# Side-chain substitutions in an antibody Fv designed against ThiS

The target was the sulfur carrier protein ThiS from Cytophagales, and the binder was a 227-residue antibody Fv.

Target sequence: MTLFVNNEPLEAPQPPTLAATIELLALTPLRGLAVAVNDVVVARPDWPACQLREHDRLTIIRATQGG

Starting design: VH: EVQLQQSGPELVKPGASVKISCKTSGYTFTKYGIYWVKQSLGKSLEWIGGNFIYNGDTTYKQFFKGKATLTVDKSSSTAYMELRSLTSEDSAVYYCARNLNEFSLVLEFWGQGTSVTVSS VL: DIVMTQSQKFMSTSVGDRVSVTCKSSQNIDTSLAWYQQKPGQSPKALIYSAKYRSSGVPDHFTGSGSGTDFTLTISNVQSADLAEYFCQQYYSDTPTFGGGTKLEIK

This is the structural model for those sequences.
Amino acid sequence: MTLFVNNEPLEAPQPPTLAATIELLALTPLRGLAVAVNDVVVARPDWPACQLREHDRLTIIRATQGG
Amino acid sequence: EVQLQQSGPELVKPGASVKISCKTSGYTFTKYGIYWVKQSLGKSLEWIGGNFIYNGDTTYKQFFKGKATLTVDKSSSTAYMELRSLTSEDSAVYYCARNLNEFSLVLEFWGQGTSVTVSS
Amino acid sequence: DIVMTQSQKFMSTSVGDRVSVTCKSSQNIDTSLAWYQQKPGQSPKALIYSAKYRSSGVPDHFTGSGSGTDFTLTISNVQSADLAEYFCQQYYSDTPTFGGGTKLEIK
Repeated sequence: MTLFVNNEPLEAPQPPTLAATIELLALTPLRGLAVAVNDVVVARPDWPACQLREHDRLTIIRATQGG
Repeated sequence: EVQLQQSGPELVKPGASVKISCKTSGYTFTKYGIYWVKQSLGKSLEWIGGNFIYNGDTTYKQFFKGKATLTVDKSSSTAYMELRSLTSEDSAVYYCARNLNEFSLVLEFWGQGTSVTVSS
Repeated sequence: DIVMTQSQKFMSTSVGDRVSVTCKSSQNIDTSLAWYQQKPGQSPKALIYSAKYRSSGVPDHFTGSGSGTDFTLTISNVQSADLAEYFCQQYYSDTPTFGGGTKLEIK
């Protein structure tokens, strides 16, 4: 199952959740990180329950840190 | 093929400065970060800091603020670390490394290391 | 800073054995843990990230496990080429820190 992360292809993890995908990408630190699935922002508490499907588009943005 | 090629060994006197280069190839330099790690003889690895080249940010571990200065030259795909006011405690092998992806601090590719020896 | 502790500084084993290298963090780091291998005279090489995912080209006899504060790198069917020092690294915070290292000797 193929996902797109910032327009780059990624083979989805098992289980294919947003949380597992964040883990596979080793995203860190999570502070200031915003994630959208198909242009809809998903808050961090909802990542474990967020199921992904074939060709879902993930947009990952890191906000500028204050100091 | 991703490669990080560091400058050669340095033998320097206390109080001097040294500038280590890390020339990269085989990937898009501006899509990743370059991080620096110190390894003293027979000791663990210490993260020094890094340049997040994709957004221009530079970070330092607090201990290394004032000791290390991290810069990049995008036109030559080269990162630099300058170490100032050297003492014997700065004698170590210094590595540059590239992160796994633009959002990660996992160090996937490493340079060969640069030995710095500070002696009187 | 988050302190990473590898209580076993040295381990000795034989080809074919199974060994476990442990790493403990001073606080919860979820699964934000990487393992590095450094063979004699070489640079470190990434083995495991996110506590359990093998980096590209890493043999499957290396497995990682754990979450929270207690992490383990398991080397099944040890090979002579596994002679190395092994370091854990947390990347939970924006200031990564490394464990003290565990030197694995093969007899």

The site centered on the target's helical Glu23, Leu24 and Leu25, the loop from Ala26 to Arg31, and strand residues Leu33 and Ile60 to Arg62. Numbering is sequential along each chain. Binder residues are labeled heavy-chain or light-chain, and unlabeled residues are the target's.

All structures and binding effects here were computed by a model, not measured. Each variant was built on, and compared with, the current lead, initially the starting design.

## 1. Heavy-chain L100F

Heavy-chain Leu100, in CDR-H3, only grazed the target's Leu25 and Ala26. Phenylalanine was predicted to be tolerated, and the lead stayed unchanged. The ring packed against Ala26, but heavy-chain Lys31 lost its salt bridge to Glu8, perhaps offsetting that gain.

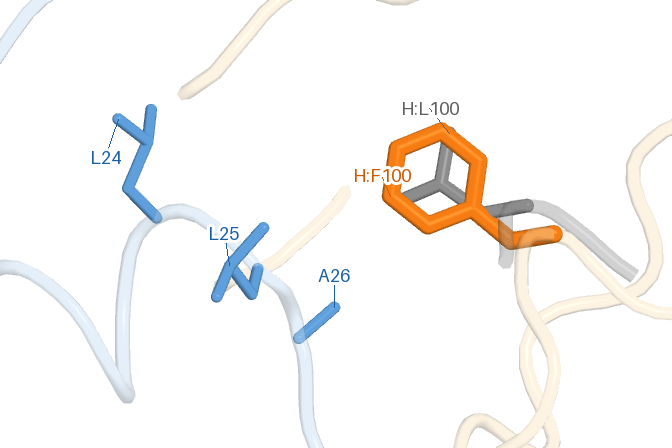
Heavy-chain L100F beside target Leu24, Leu25 and Ala26, with the old side chain gray, the new one orange and target residues blue. Each close-up shows one of several predicted models, with close polar atoms joined by dashes; the discussion ignores those that don't recur across predictions.

## 2. Light-chain Y91F

In CDR-L3, light-chain Tyr91 rested against Ala26 and Thr28, hydrogen bonding to the latter through its backbone. Removing its hydroxyl was predicted to be advantageous, and this variant became the lead. Phenylalanine made the same contacts, so they leave the gain unexplained.

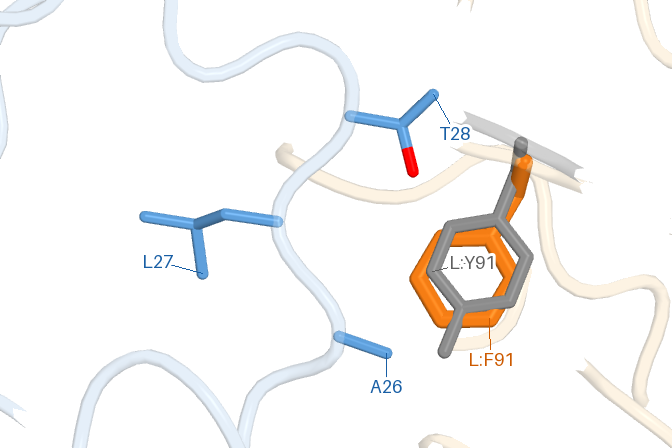
Light-chain Y91F with target Ala26, Leu27 and Thr28.

## 3. Light-chain S50G+F91M

Light-chain Ser50, in CDR-L2, lay against Glu23 and hydrogen bonded to its backbone, while light-chain Phe91 covered Ala26 and Thr28. The double substitution was a far poorer predicted binder and was discarded. The model could not place it reliably on the target. Losing either the serine hydroxyl or the rigid ring could have been responsible.

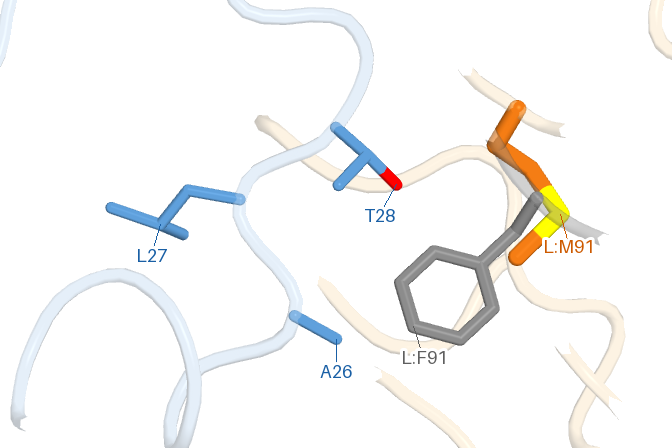
Light-chain F91M with target Ala26, Leu27 and Thr28.

## 4. Light-chain Y49K+D94Q

Light-chain Tyr49, a framework residue, packed against Leu24 and Ala26, and light-chain Asp94 in CDR-L3 against Pro29. The pair ranked level with the lead and was not kept. Lysine merely brushed Leu24, while glutamine still met Pro29. Heavy-chain Ser104 stopped packing against Ala26, but a new hydrogen bond from light-chain Tyr53 to Glu23 may have compensated.

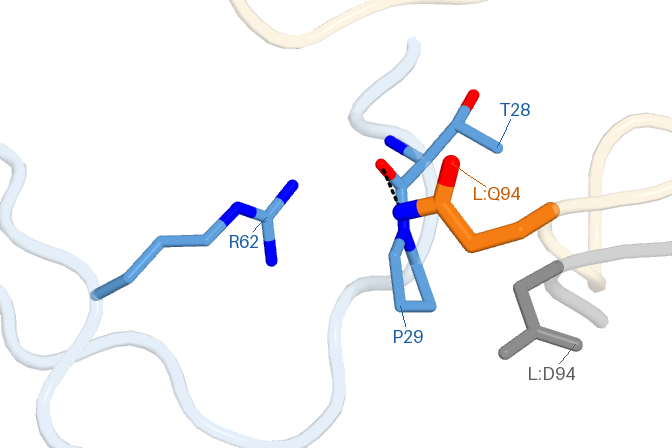
Light-chain D94Q near target Thr28, Pro29 and Arg62.

## 5. Light-chain D30S

Light-chain Asp30, in CDR-L1, made only glancing contact with Arg44. Serine left predicted binding about the same, so aspartate stayed. The new residue had no stable contact, suggesting that this peripheral charge contributed little.

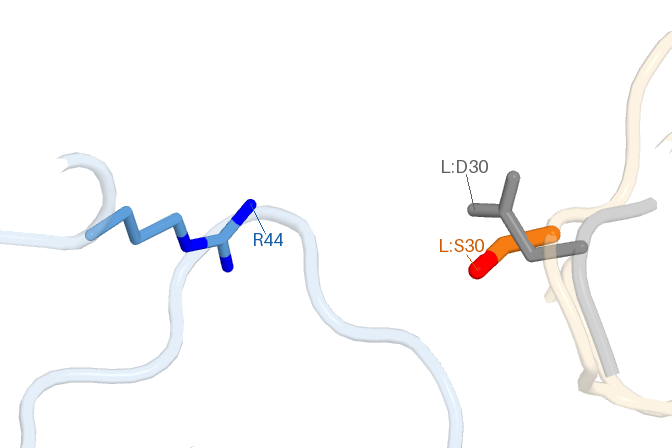
Light-chain D30S near target Arg44.

## 6. Heavy-chain L105I

In CDR-H3, heavy-chain Leu105 packed against Thr28 and hydrogen bonded to it through its backbone. Isoleucine ranked no better or worse and was not adopted. The hydrogen bond disappeared, but the similarly sized hydrophobic side chain kept the packing, which apparently sufficed.

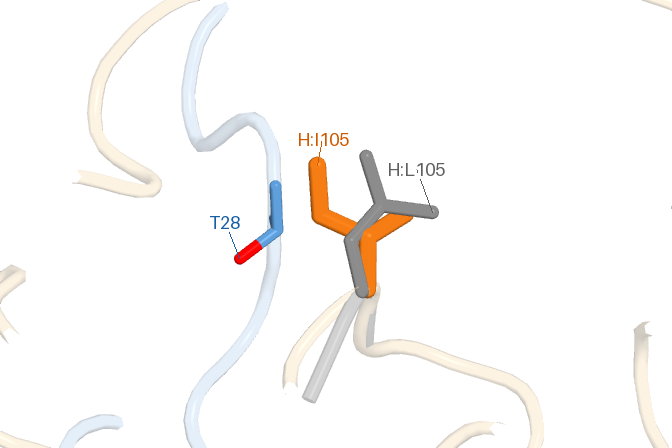
Heavy-chain L105I beside target Thr28.

## 7. Heavy-chain F103M

Heavy-chain Phe103, in CDR-H3, sat against Leu27 and Ile60 and shared a backbone-to-backbone hydrogen bond with Thr28. Methionine was predicted to be tolerated, though it did not displace the lead. It kept that bond and packed against Ile60 and Ile61, suggesting that a flexible hydrophobic chain could stand in for the ring. Elsewhere, light-chain Tyr53 gained a hydrogen bond to Glu23, and heavy-chain Ser104 lost its Ala26 packing.

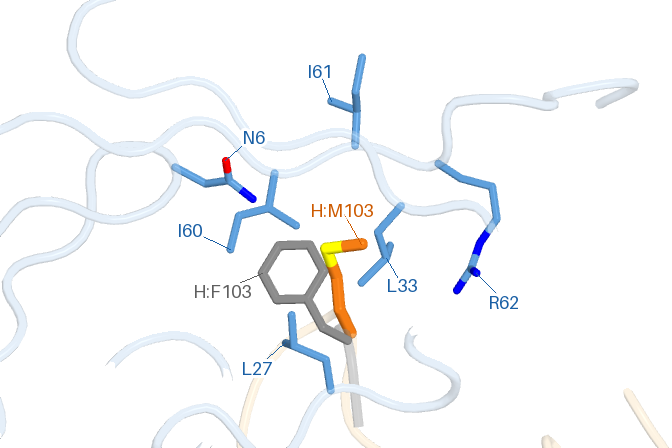
Heavy-chain F103M among target Asn6, Leu27, Leu33, Ile60, Ile61 and Arg62.

## 8. Light-chain Y53F

Light-chain Tyr53, in CDR-L2, lay across the helix at Glu23 and Leu24. With phenylalanine, the variant was about as likely to bind, by the model, and the lead stood. The ring covered the same residues, so the hydroxyl appeared dispensable.

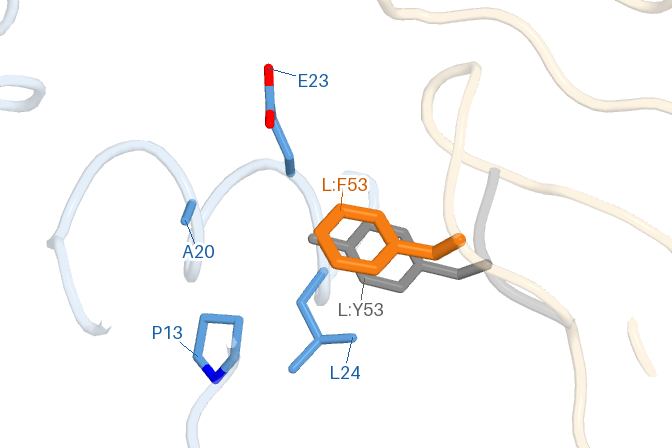
Light-chain Y53F with target Pro13, Ala20, Glu23 and Leu24.

## 9. Light-chain Y53S

Serine next replaced the same light-chain tyrosine over Glu23 and Leu24. This variant ranked worse and was dropped. Serine scarcely reached either residue. Light-chain Thr31 lost its hydrogen bond and packing with Glu23, and light-chain Phe91 lost its backbone hydrogen bond to Thr28. These wider losses may have outweighed new packing by heavy-chain Val106 against Ala26 and light-chain Phe91 against Leu27.

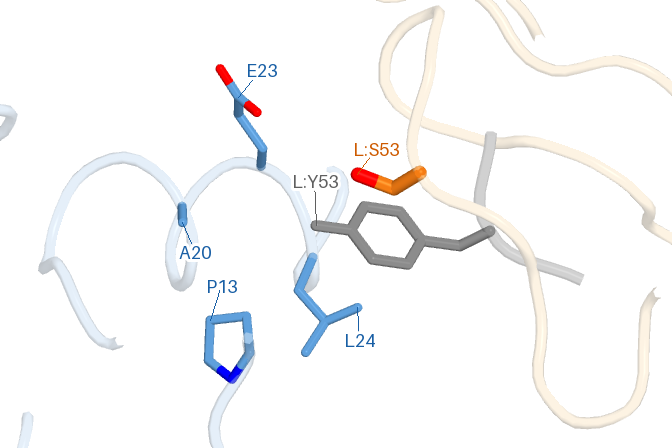
Light-chain Y53S with target Pro13, Ala20, Glu23 and Leu24.

## 10. Light-chain Y92L

Light-chain Tyr92, in CDR-L3, only skimmed Pro29. Leucine made no appreciable difference to predicted binding and was not retained. Its contacts with Thr28, Pro29 and Leu30 were all faint, as might be expected at the interface's edge.

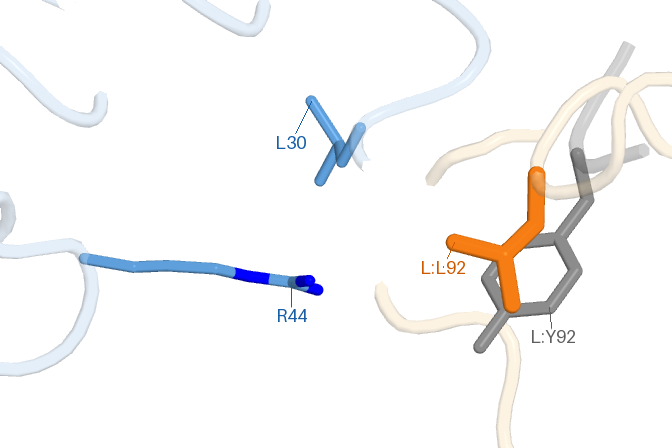
Light-chain Y92L near target Leu30 and Arg44.

## 11. Light-chain Y53N

Asparagine now replaced light-chain Tyr53 on Glu23 and Leu24. The substitution was predicted to be tolerated, leaving the lead in place. Like serine, asparagine hardly touched the helix, and light-chain Thr31 again lost its Glu23 packing. This time the surrounding hydrogen bonds survived, suggesting that they mattered more than the ring itself.

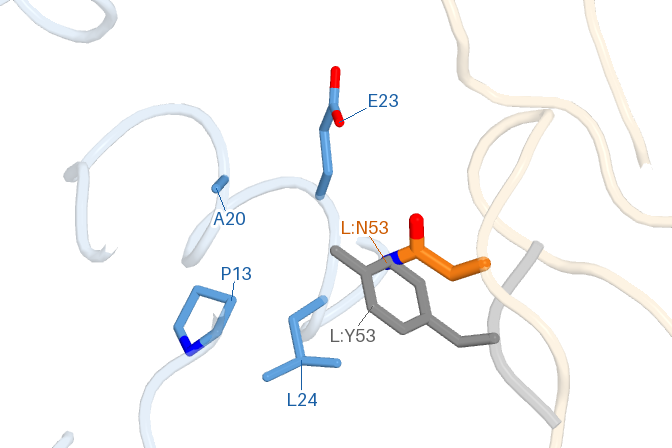
Light-chain Y53N with target Pro13, Ala20, Glu23 and Leu24.

## 12. Light-chain F91H+S93G

Light-chain Phe91 packed against Ala26 and Thr28, with a backbone hydrogen bond to Thr28, which light-chain Ser93 just grazed. The combination was a better predicted binder and became the lead.

Histidine gave up the packing but kept the backbone bond and added a side-chain hydrogen bond to Thr28. Glycine lightly touched Pro29. Heavy-chain Leu105 shifted its packing from Thr28 to Pro29 and took over the backbone-to-backbone bond with Thr28 from heavy-chain Phe103, which gained contact with Ile61. A polar ring may suit threonine, and glycine may have let the loop adjust, but neither substitution was tested alone.

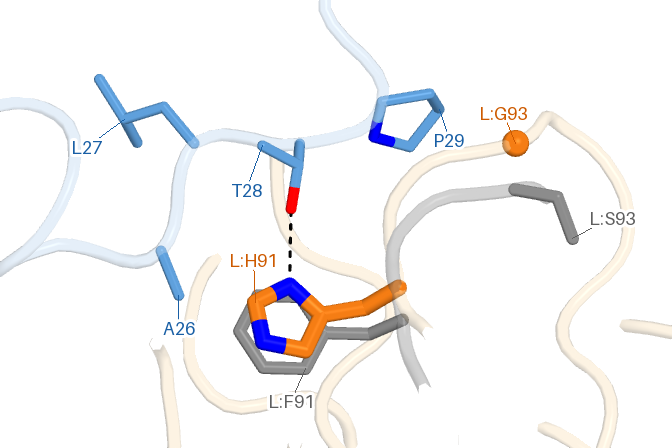
Light-chain F91H+S93G with target Ala26, Leu27, Thr28 and Pro29.

## 13. Light-chain S50R+D94E

Light-chain Ser50 lay against Glu23 and bonded to its backbone, while light-chain Asp94 now packed against Arg31 and formed a salt bridge with it. Together, the substitutions were predicted to be severely damaging and were rejected. No dependable binding geometry emerged. Arginine may have been too bulky despite its complementary charge to Glu23, although the longer glutamate could also have been at fault.

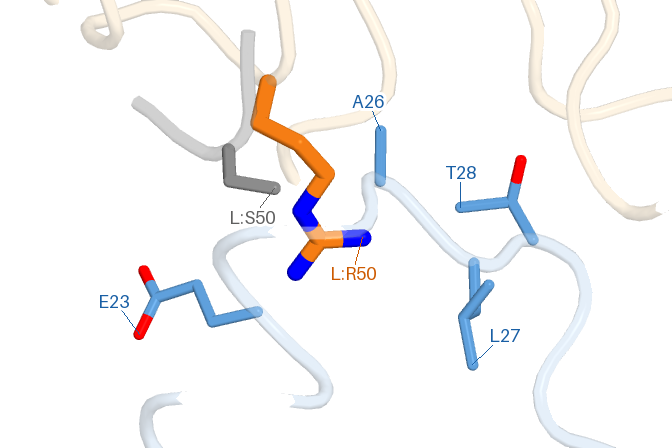
Light-chain S50R with target Glu23, Ala26, Leu27 and Thr28.

## 14. Heavy-chain D57T

Heavy-chain Asp57, in CDR-H2, barely reached Thr64. Threonine ranked alongside the lead and was set aside. It made no persistent contact, so this position probably lay outside the working interface.

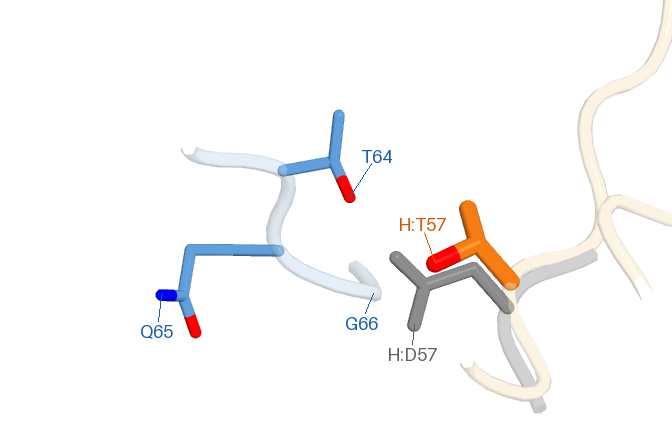
Heavy-chain D57T near target Thr64, Gln65 and Gly66.

## 15. Heavy-chain S104N

Heavy-chain Ser104, in CDR-H3, nestled against Ala26 and hydrogen bonded to its backbone. Asparagine made the design less likely to bind, by the model, so serine stayed. The new residue still packed against Ala26 but bonded to the Leu25 backbone instead. Heavy-chain Phe103 lost its packing with Leu33, Ile61 and Arg62, while gaining Val5 and a backbone bond to Thr28. The longer side chain probably shifted the loop, unseating its neighbor.

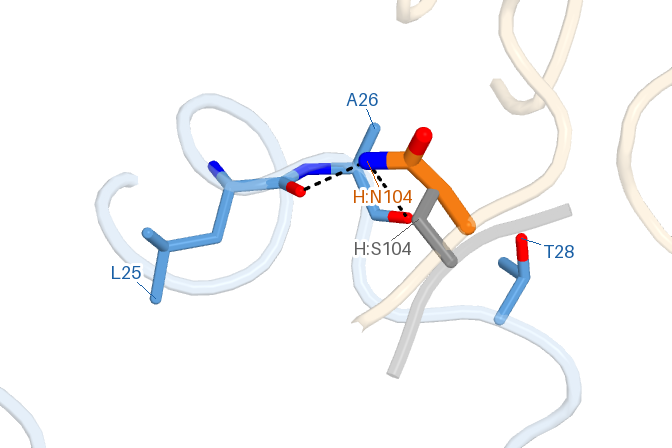
Heavy-chain S104N with target Leu25, Ala26 and Thr28.

## 16. Light-chain Y49W

In the current lead, light-chain Tyr49 hydrogen bonded to the Leu24 backbone and packed against Ala26. Tryptophan ranked better and was carried forward. It preserved both interactions, while light-chain Thr31 lost its Glu23 packing. The broader indole may have fitted the end of the helix more snugly, but the contacts alone do not account for the gain.

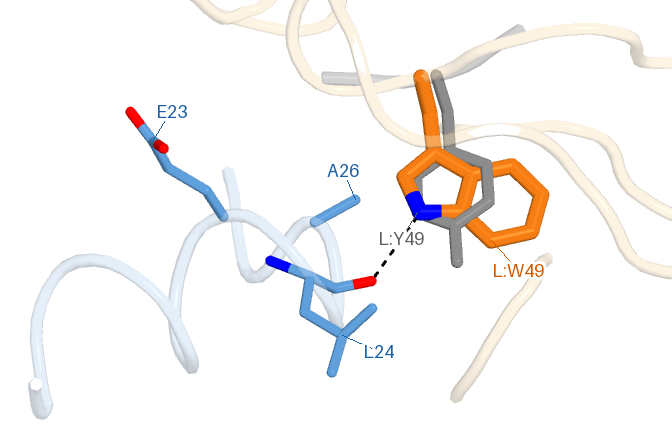
Light-chain Y49W with target Glu23, Leu24 and Ala26.

## 17. Heavy-chain E102Q + light-chain L33V

Heavy-chain Glu102, in CDR-H3, brushed Asn6, and light-chain Leu33, in CDR-L1, had no regular target contact. The pair was predicted to be neutral and was not kept. Neither new residue engaged the target consistently, which likely explains the indifference.

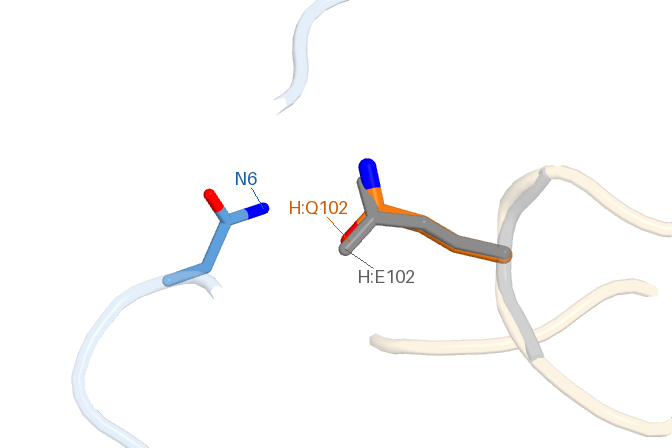
Heavy-chain E102Q near target Asn6.

## What the predictions favor against ThiS

The best design, variant 16, carried light-chain Y49W+Y91H+S93G. It was a far better predicted binder than the starting design, with a moderately confident modeled interface.

Final design: VH: EVQLQQSGPELVKPGASVKISCKTSGYTFTKYGIYWVKQSLGKSLEWIGGNFIYNGDTTYKQFFKGKATLTVDKSSSTAYMELRSLTSEDSAVYYCARNLNEFSLVLEFWGQGTSVTVSS VL: DIVMTQSQKFMSTSVGDRVSVTCKSSQNIDTSLAWYQQKPGQSPKALIWSAKYRSSGVPDHFTGSGSGTDFTLTISNVQSADLAEYFCQQHYGDTPTFGGGTKLEIK

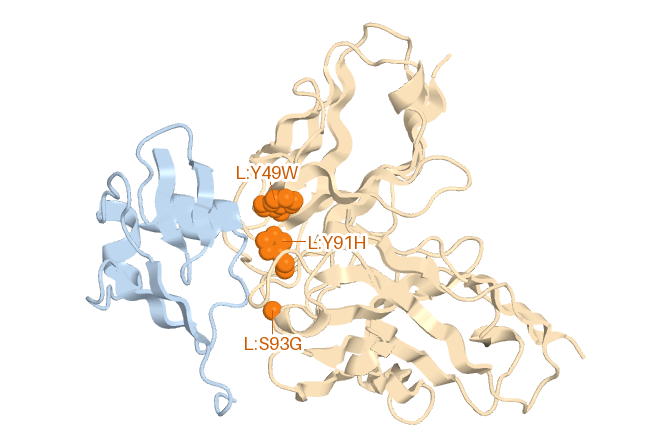
The final complex, with the target pale blue, the binder pale orange and side chains differing from the start as orange spheres.

The predictions favor hydrogen bonding along the target's Glu23 to Thr28 stretch, largely to its backbone. Light-chain Ser50 and Trp49 and heavy-chain Asn101 and Ser104 bonded to the backbones of Glu23, Leu24, Leu25 and Ala26, respectively. Light-chain Thr31 bonded to Glu23, while light-chain His91 and heavy-chain Leu105 held Thr28.

The preferred side chains were tryptophan at light-chain 49, histidine at light-chain 91 together with glycine at 93, and a small serine at heavy-chain 104. At heavy-chain 103, either phenylalanine or methionine suited the hydrophobic patch around Ile60. Light-chain 53 accepted an aromatic ring or asparagine. Salt bridges to Glu8, Arg31 and Arg44 lined the final interface, but substitutions at its fringe changed little.

The predictions argue against serine at light-chain 53 and asparagine at heavy-chain 104. Light-chain Ser50 also seems safest left alone: both variants that replaced it ranked far worse, although each carried a second substitution.